Mutations in a minibinder against a Bacteroidota cupin

The target was a cupin from Bacteroidota, possibly a single domain of the protein.

Target sequence: MDSQKLERLPANGGEIEKGSAHIIVELIEYEHDSMVSKSILKKATGSILAMAFEKGEGLNKKILHFDSYVQIIDGTAVIEIDGNSKTLKTGDGILIPAHSPSQILPNGRFKMLLTVIKSGYEDV

Starting binder sequence: GLSYKELMNFAAEIIMEAKEEGDKEAGIAKMKRVFYKNGINVDGDGEDEVSKHLDKLYKAMDDPDFTAEKAKKILRKIYKAAEDKAIEQ

Co-folded model of the target and the binder:
Amino acid sequence: MDSQKLERLPANGGEIEKGSAHIIVELIEYEHDSMVSKSILKKATGSILAMAFEKGEGLNKKILHFDSYVQIIDGTAVIEIDGNSKTLKTGDGILIPAHSPSQILPNGRFKMLLTVIKSGYEDV
Amino acid sequence: GLSYKELMNFAAEIIMEAKEEGDKEAGIAKMKRVFYKNGINVDGDGEDEVSKHLDKLYKAMDDPDFTAEKAKKILRKIYKAAEDKAIEQ
Repeated sequence: MDSQKLERLPANGGEIEKGSAHIIVELIEYEHDSMVSKSILKKATGSILAMAFEKGEGLNKKILHFDSYVQIIDGTAVIEIDGNSKTLKTGDGILIPAHSPSQILPNGRFKMLLTVIKSGYEDV
Repeated sequence: GLSYKELMNFAAEIIMEAKEEGDKEAGIAKMKRVFYKNGINVDGDGEDEVSKHLDKLYKAMDDPDFTAEKAKKILRKIYKAAEDKAIEQ
């Protein structure tokens, strides 16, 4: 790869290729000792991320500003919402409410999609 | 943009080159630009987990036993901290 390619095309266009069919679970691979993400869609008004969590990986406890929809596409995840743990297997989904403490707990390996729709205009 | 493996390898290469040239600050700045161009904002505010791992990287670069693999281990933590922070926002 020459140096011009290594000057890195802008990452803000890191969405997947439009109009091409894909196998969702293959969009992202597990990486050693890592949590990895890839943008399927990334707009100011919302996003869809594919994420892969190696064994022992999770995310910190947080309070989100917008509702988030999680879909488990490989493995099994444990997600805590308002102190209550939910175990989700491949094919399961959960809507994480805005303004509630939640955490994606470390456990075995799993892959998920994370969808956020950001309200730029609340019902006024 | 770069795959995850390509990003970690390239960022580690930048860090190792900077260590050899004795210009750690320039190397870290270049590494941050590479992450940014790949959609990962690794700017810390001085007190967050991103900042803690950036400081760890800076100090580890002085270790005579520092290697590209050790650099990648810290870079993976920087990546995760940055993504975790971005999801929160």

All structures were computed, and the effects on binding are predictions drawn from them that no experiment has tested.

1. K37M, in helix 2 of the binder, was predicted to leave binding about the same. The lysine had only grazed target residues E7, P10, A11 and N12, whereas methionine rested against the target's L6 and E7. An uncharged side chain is a reasonable neighbor for leucine, but the closer contact brought no clear advantage, and the starting design remained the running best.

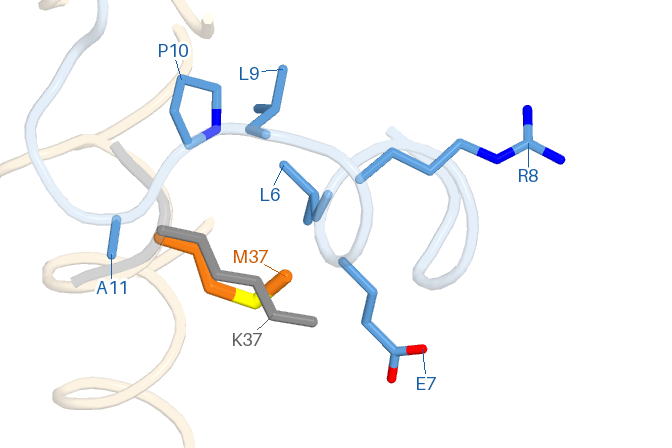
K37M beside target residues L6 to A11, with the old side chain in gray, the new one in orange and the target's residues in blue. The close-ups each come from a single predicted structure, whose polar contacts are dashed; some don't hold up in repeat predictions, and the text doesn't count them.

2. Y79S, in helix 4, was expected to hurt binding severely. The tyrosine had lain against target V36 and formed hydrogen bonds to target S37, including its backbone. With serine, the binder could not be placed reliably. Serine keeps a hydroxyl, but it probably lacked both the reach and the ring surface needed to meet this strand.

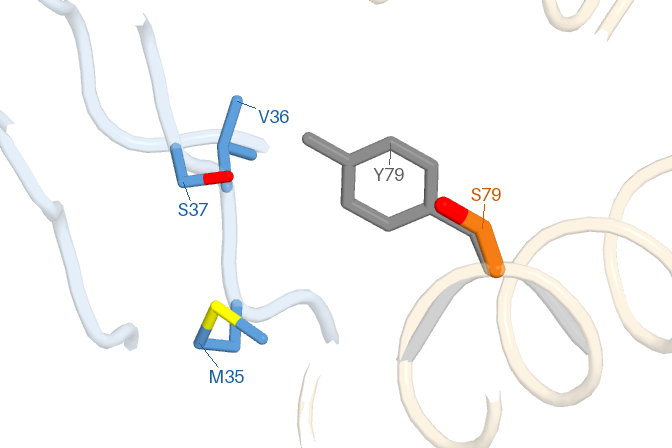
Y79S laid onto the earlier design's pose, with target M35, V36 and S37.

3. With I87F, also in helix 4, the design was far less likely to bind, by the model. Isoleucine had sat against M51 and L114, nonpolar residues on the target's strands, and the variant yielded no trustworthy complex. Since phenylalanine is also hydrophobic, the likely difficulty was fitting its larger, rigid ring into this site.

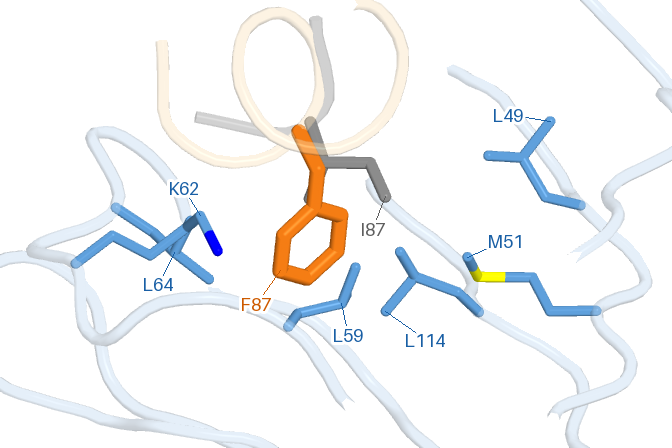
I87F superimposed on the earlier pose, among target L49, M51, L59, K62, L64 and L114.

4. D84E, in helix 4, was predicted to improve binding greatly. Like aspartate, glutamate touched L59 and N60 in a target loop, hydrogen-bonded to the N60 backbone and formed a salt bridge with target K62, although it gave up the bond to the N60 side chain. Elsewhere, binder I87 gained contact with target L49, and binder K5 left target E31. The extra methylene may have let the helix settle better while the carboxylate still held the loop. This design became the running best.

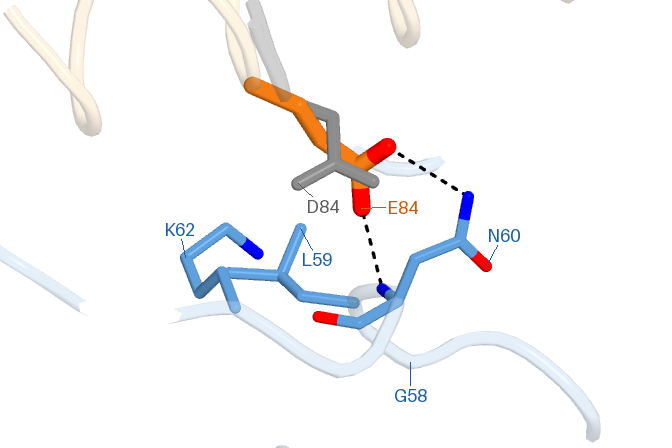
D84E facing target G58, L59, N60 and K62.

5. K80N was far inferior to the running best by the score. From helix 4, the lysine had lain along target M35, paired with the negative charge of target E57 and hydrogen-bonded to the backbone of target G58. No dependable binding arrangement emerged with asparagine, which is neutral and was probably too short to span these partners.

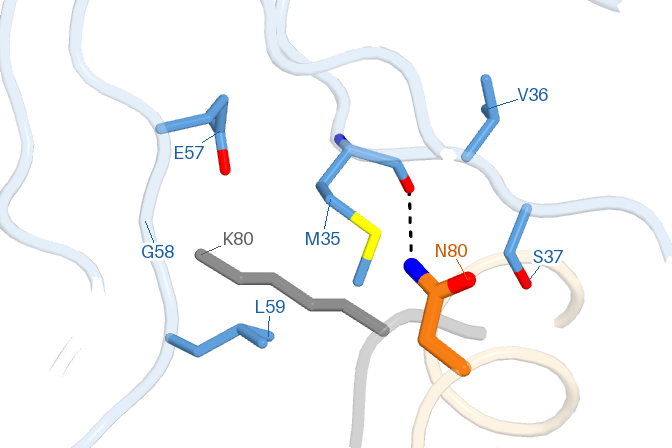
K80N with target M35 to S37 and E57 to L59.

6. K30L, in helix 2, was expected to help. Lysine had contacted target L6; leucine kept that contact and added target M1, while binder F10 lost its own contact with L6. Replacing a charged side chain with a nonpolar one plausibly suited these hydrophobic residues at the target's N terminus. The mutation was carried forward, making K30L/D84E the running best.

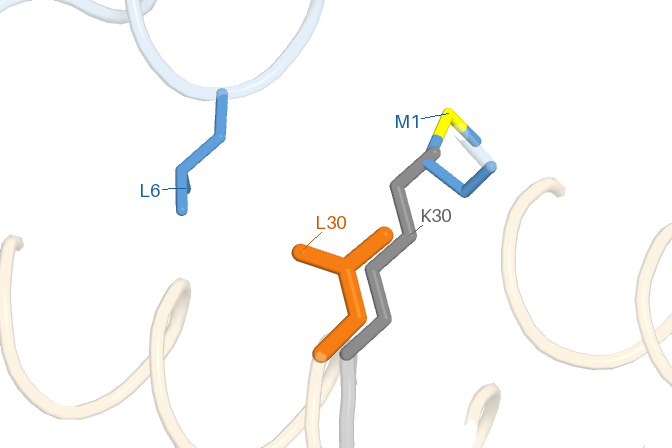
K30L next to target M1 and L6.

7. Y4L, in helix 1, was predicted to impair binding sharply. Tyrosine had covered target E31, S34 and V36 and formed a hydrogen bond with S34. The leucine variant had no well-defined position on the target. Leucine offers neither a flat ring nor a polar group, so hydrophobic bulk alone appeared insufficient here.

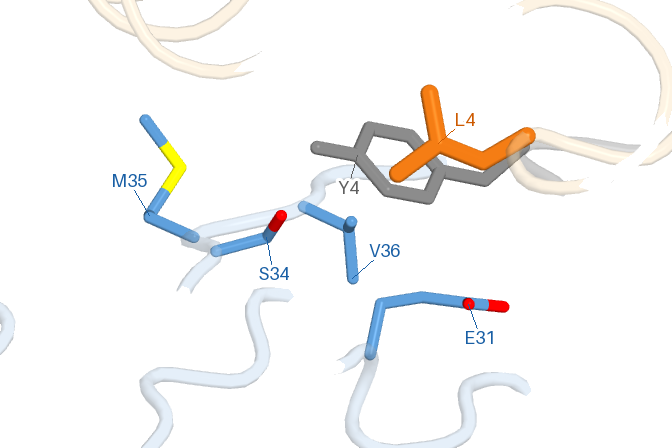
Y4L beside target E31, S34, M35 and V36.

8. Y79F made the design much less likely to bind, by the model. Phenylalanine preserved the ring that had met target V36 but removed the hydroxyl available for hydrogen bonding to target S37, and the binder's placement became uncertain. Taken with Y79S, this suggested that the site needed a hydroxyl held at the far end of a ring, with neither part sufficient alone.

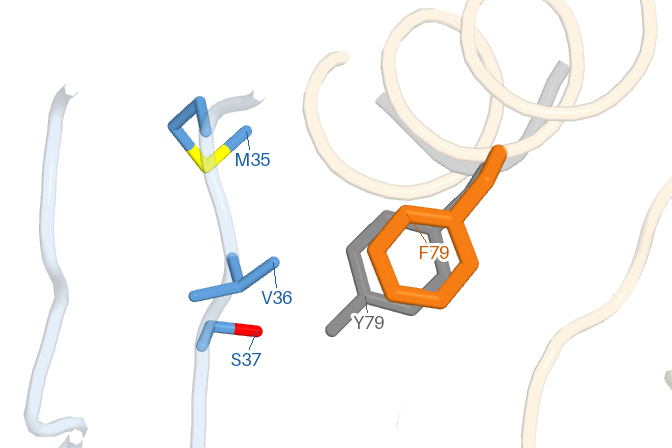
Y79F alongside target M35, V36 and S37.

9. E84D, which restored the starting residue while keeping K30L, was expected to hurt badly. Glutamate had engaged target L59, N60 and K62, and with aspartate the complex could not be modeled with assurance. The charge was unchanged, so the result pointed to side-chain length, in agreement with design 4.

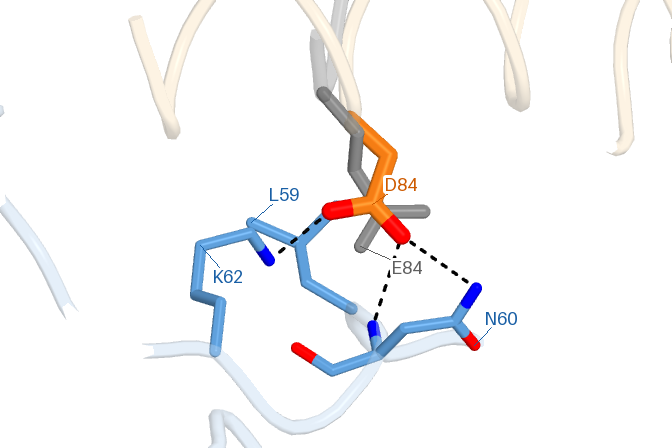
E84D with target L59, N60 and K62.

10. K80L was predicted to impair binding severely. Leucine could in principle replace lysine's nonpolar contact with target M35, but it could supply neither the salt bridge to target E57 nor the hydrogen bond to target G58. No convincing complex was obtained. Both a polar and a nonpolar replacement had now fared poorly, suggesting a need for lysine's long chain and charged tip.

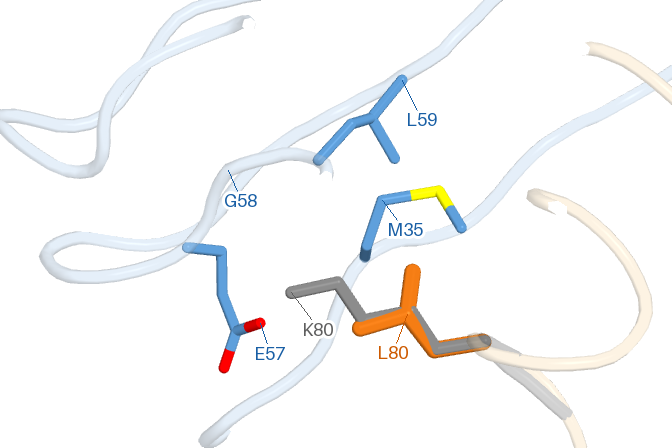
K80L placed on the earlier design's pose, with target M35, E57, G58 and L59.

11. L2I, in the binder's N-terminal loop, was about level with the running best by the score. Either side chain lay against target P10, and in the variant binder Y79 also reached target M35. The proline contact seemed indifferent to where the side chain branched, and the mutation was not kept.

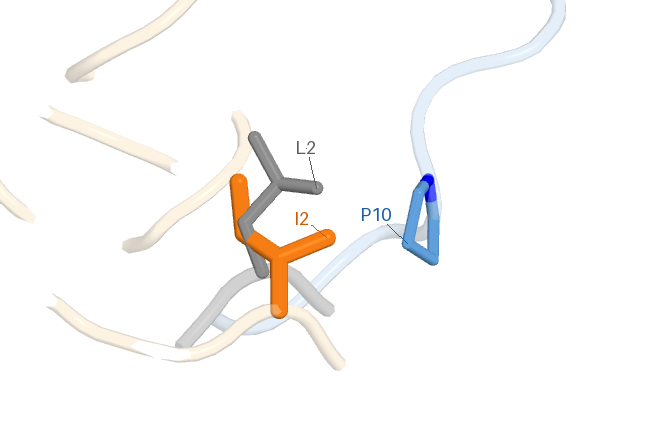
L2I next to target P10.

12. With Y4V, the design was far less likely to bind, by the model. The small, branched valine could not reproduce tyrosine's hydrogen bond to target S34 and was unlikely to span target E31 and V36. As with leucine, no reliable placement was found, which strengthened the inference that aliphatic side chains were poorly suited to this position.

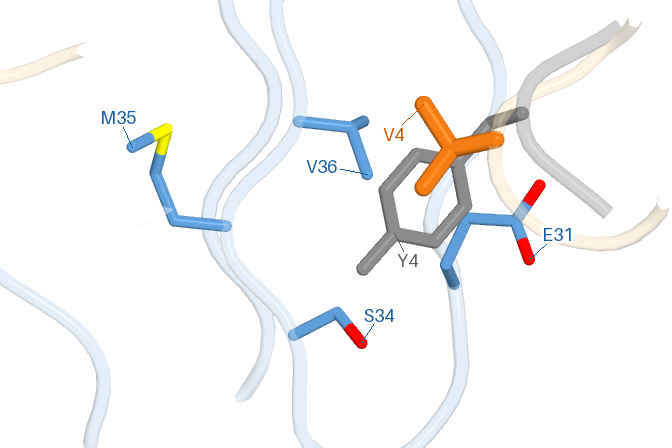
Y4V near target E31, S34, M35 and V36.

13. E83V, in helix 4, was predicted to improve binding. Glutamate had hydrogen-bonded to target S37, whereas valine fitted against both S37 and target M35. Binder Y79 also gained contact with M35, and binder K5 returned to target E31. A compact nonpolar group beside the methionine was apparently worth more than the hydrogen bond, perhaps because a carboxylate is costly to draw out of water. The running best became K30L/E83V/D84E.

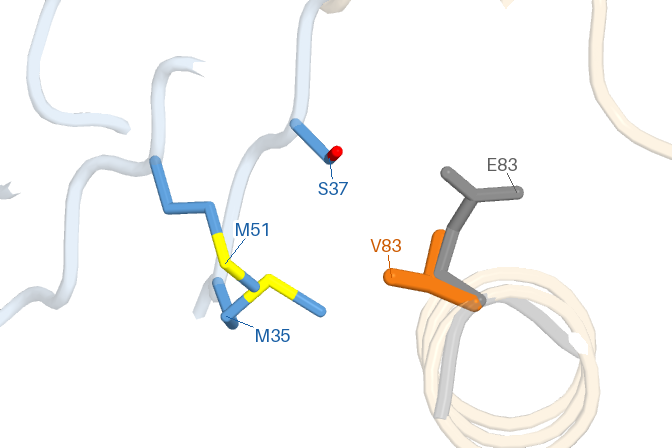
E83V with target M35, S37 and M51.

14. I87L was expected neither to help nor to hurt appreciably. Isoleucine had nestled against target L49, M51 and L114, while leucine only brushed these residues and target L59 and L64. The contacts did not explain why the looser fit cost so little, although leucine, unlike phenylalanine, preserved the size and aliphatic character of the side chain. Isoleucine was retained.

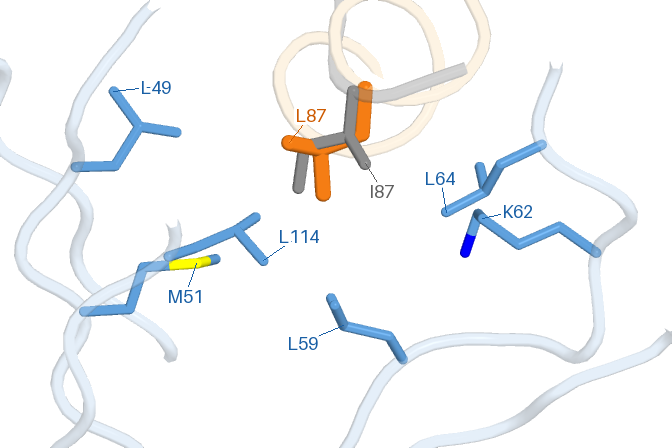
I87L among target L49, M51, L59, K62, L64 and L114.

15. K37M, made this time on K30L/E83V/D84E, left the design about as likely to bind, by the model. Lysine had skimmed target L6 and L9 to N12. Methionine made closer contact with L6 and L9, but binder F10 lost its contact with target L9, so one nonpolar interaction may simply have replaced another. As in design 1, the mutation was not carried forward.

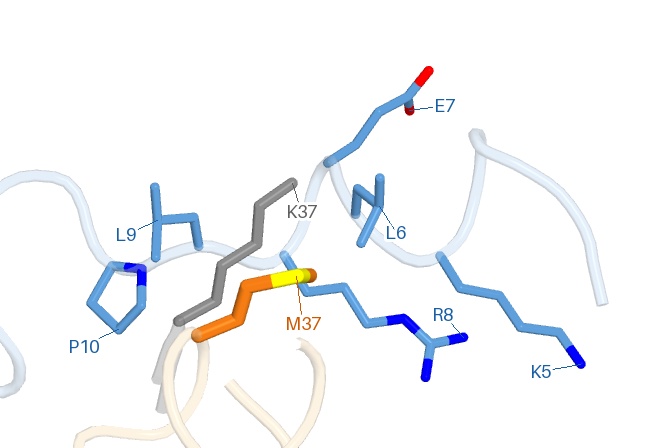
K37M beside target residues K5 to P10.

16. V83F was inferior to the running best by the score. Phenylalanine kept valine's contacts with target M35 and S37 and extended to target L49, M51 and L59. Binder Y79 and E84 even gained hydrogen bonds, to target S37 and N60 respectively. However, binder I87, one helical turn away, lost target L49, M51 and L114 and met target K62 instead. The ring seemed to have crowded its neighbor off the hydrophobic patch, a loss that the added contacts did not repay.

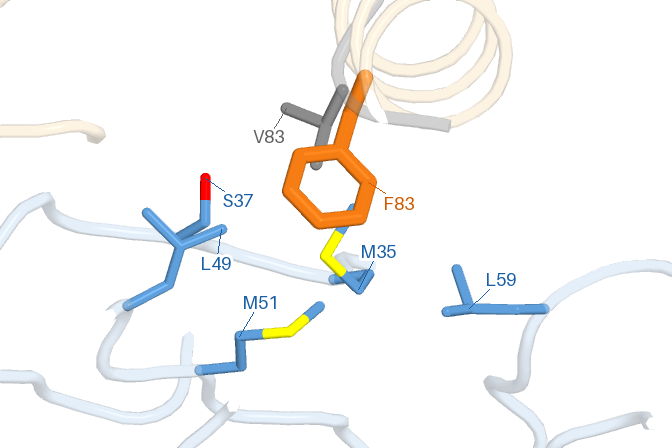
V83F with target M35, S37, L49, M51 and L59.

17. Y4H was expected to hurt binding. Histidine preserved the contacts with target E31 and V36 and the hydrogen bond to target S34, but no longer fitted closely against that serine. Binder K5 also lost target E31, and binder Y79 lost target M35. The penalty was milder than those of leucine and valine, suggesting that a smaller polar ring could do part of tyrosine's job.

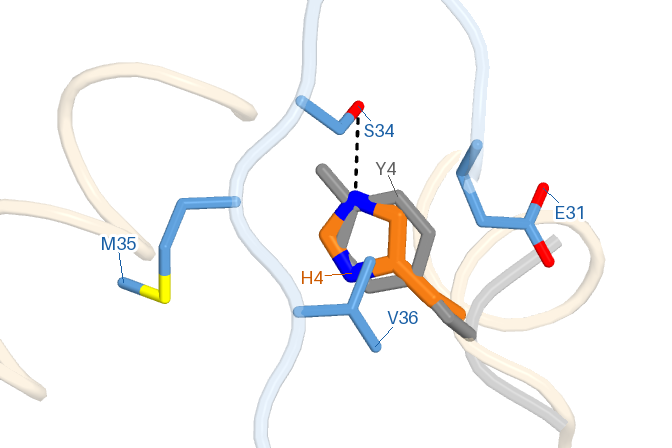
Y4H facing target E31, S34, M35 and V36.

18. E84D, now in the presence of E83V, was again predicted to impair binding greatly. This time the complex could be modeled: aspartate kept the salt bridge to target K62, the contact with target L59 and the hydrogen bond to the backbone of target N60, and added a bond to the N60 side chain. It lost the close fit against N60, however, and binder K5 parted from target E31. These modest changes hardly accounted for so large a penalty, though the shorter acid may have needed a less favorable helix position to reach its partners.

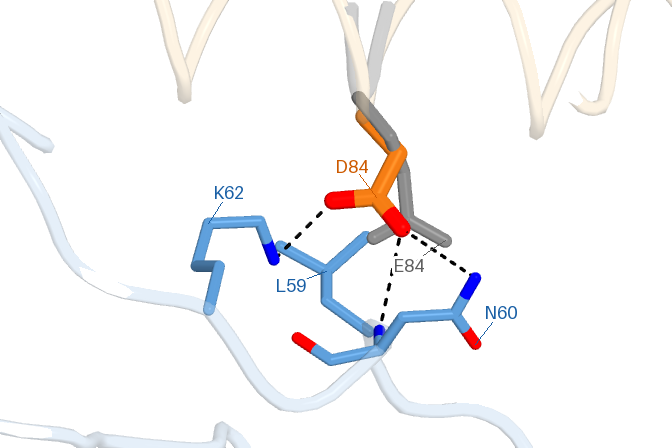
E84D beside the target loop residues L59, N60 and K62.

19. G1Q, at the binder's N terminus, made no appreciable difference by the score. Glycine had made only glancing contact with target N12, and glutamine was similarly loose against target P10, N12, G13 and G14. The position probably lay too far toward the rim for the added side chain to matter, and glycine stayed.

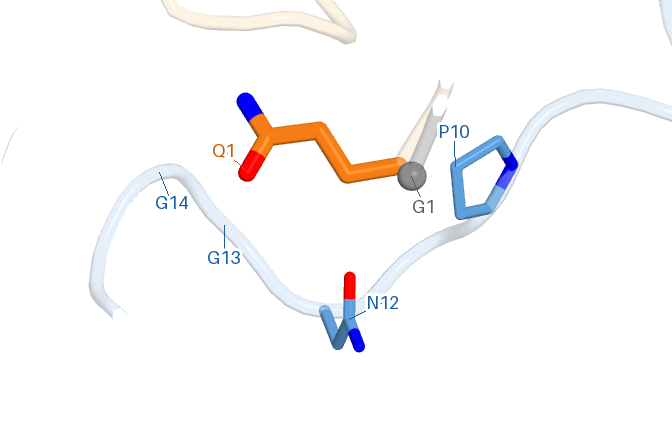
G1Q near target P10, N12, G13 and G14.

The best design overall was design 13, carrying K30L/E83V/D84E. It was far more likely to bind than the start, by the model, and its interface was predicted with confidence.

Final binder sequence: GLSYKELMNFAAEIIMEAKEEGDKEAGIALMKRVFYKNGINVDGDGEDEVSKHLDKLYKAMDDPDFTAEKAKKILRKIYKAAVEKAIEQ

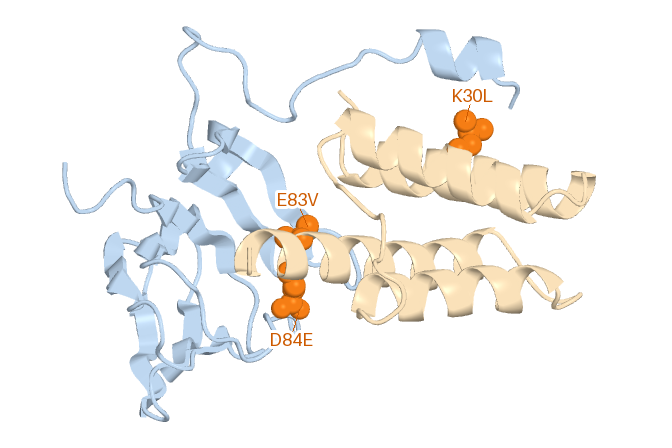
The whole final complex, with the target in pale blue, the binder in pale orange and the side chains that differ from the start as orange spheres.

Against this target, the predictions favored an interface carried by binder helix 4 together with Y4 in helix 1. Tyrosine was preferred at binder positions 4 and 79, where it combined ring contact with hydrogen bonding to target S34 and S37 respectively. Long charged side chains suited the target's loop: lysine at binder position 80 for E57 and the G58 backbone, and glutamate at position 84 for K62 and the N60 backbone. Aliphatic residues suited the target's nonpolar surfaces, with valine at binder position 83 beside M35, isoleucine or leucine at 87 over L49, M51 and L114, and leucine at 30 against L6. The mutations tried at binder positions 1, 2 and 37 made little predicted difference.

The predictions disfavored replacing either tyrosine, removing the lysine at 80, shortening the acid at 84 and placing phenylalanine at 83 or 87. They tended to reward side chains of suitable length and volume over those that merely added contacts or hydrogen bonds.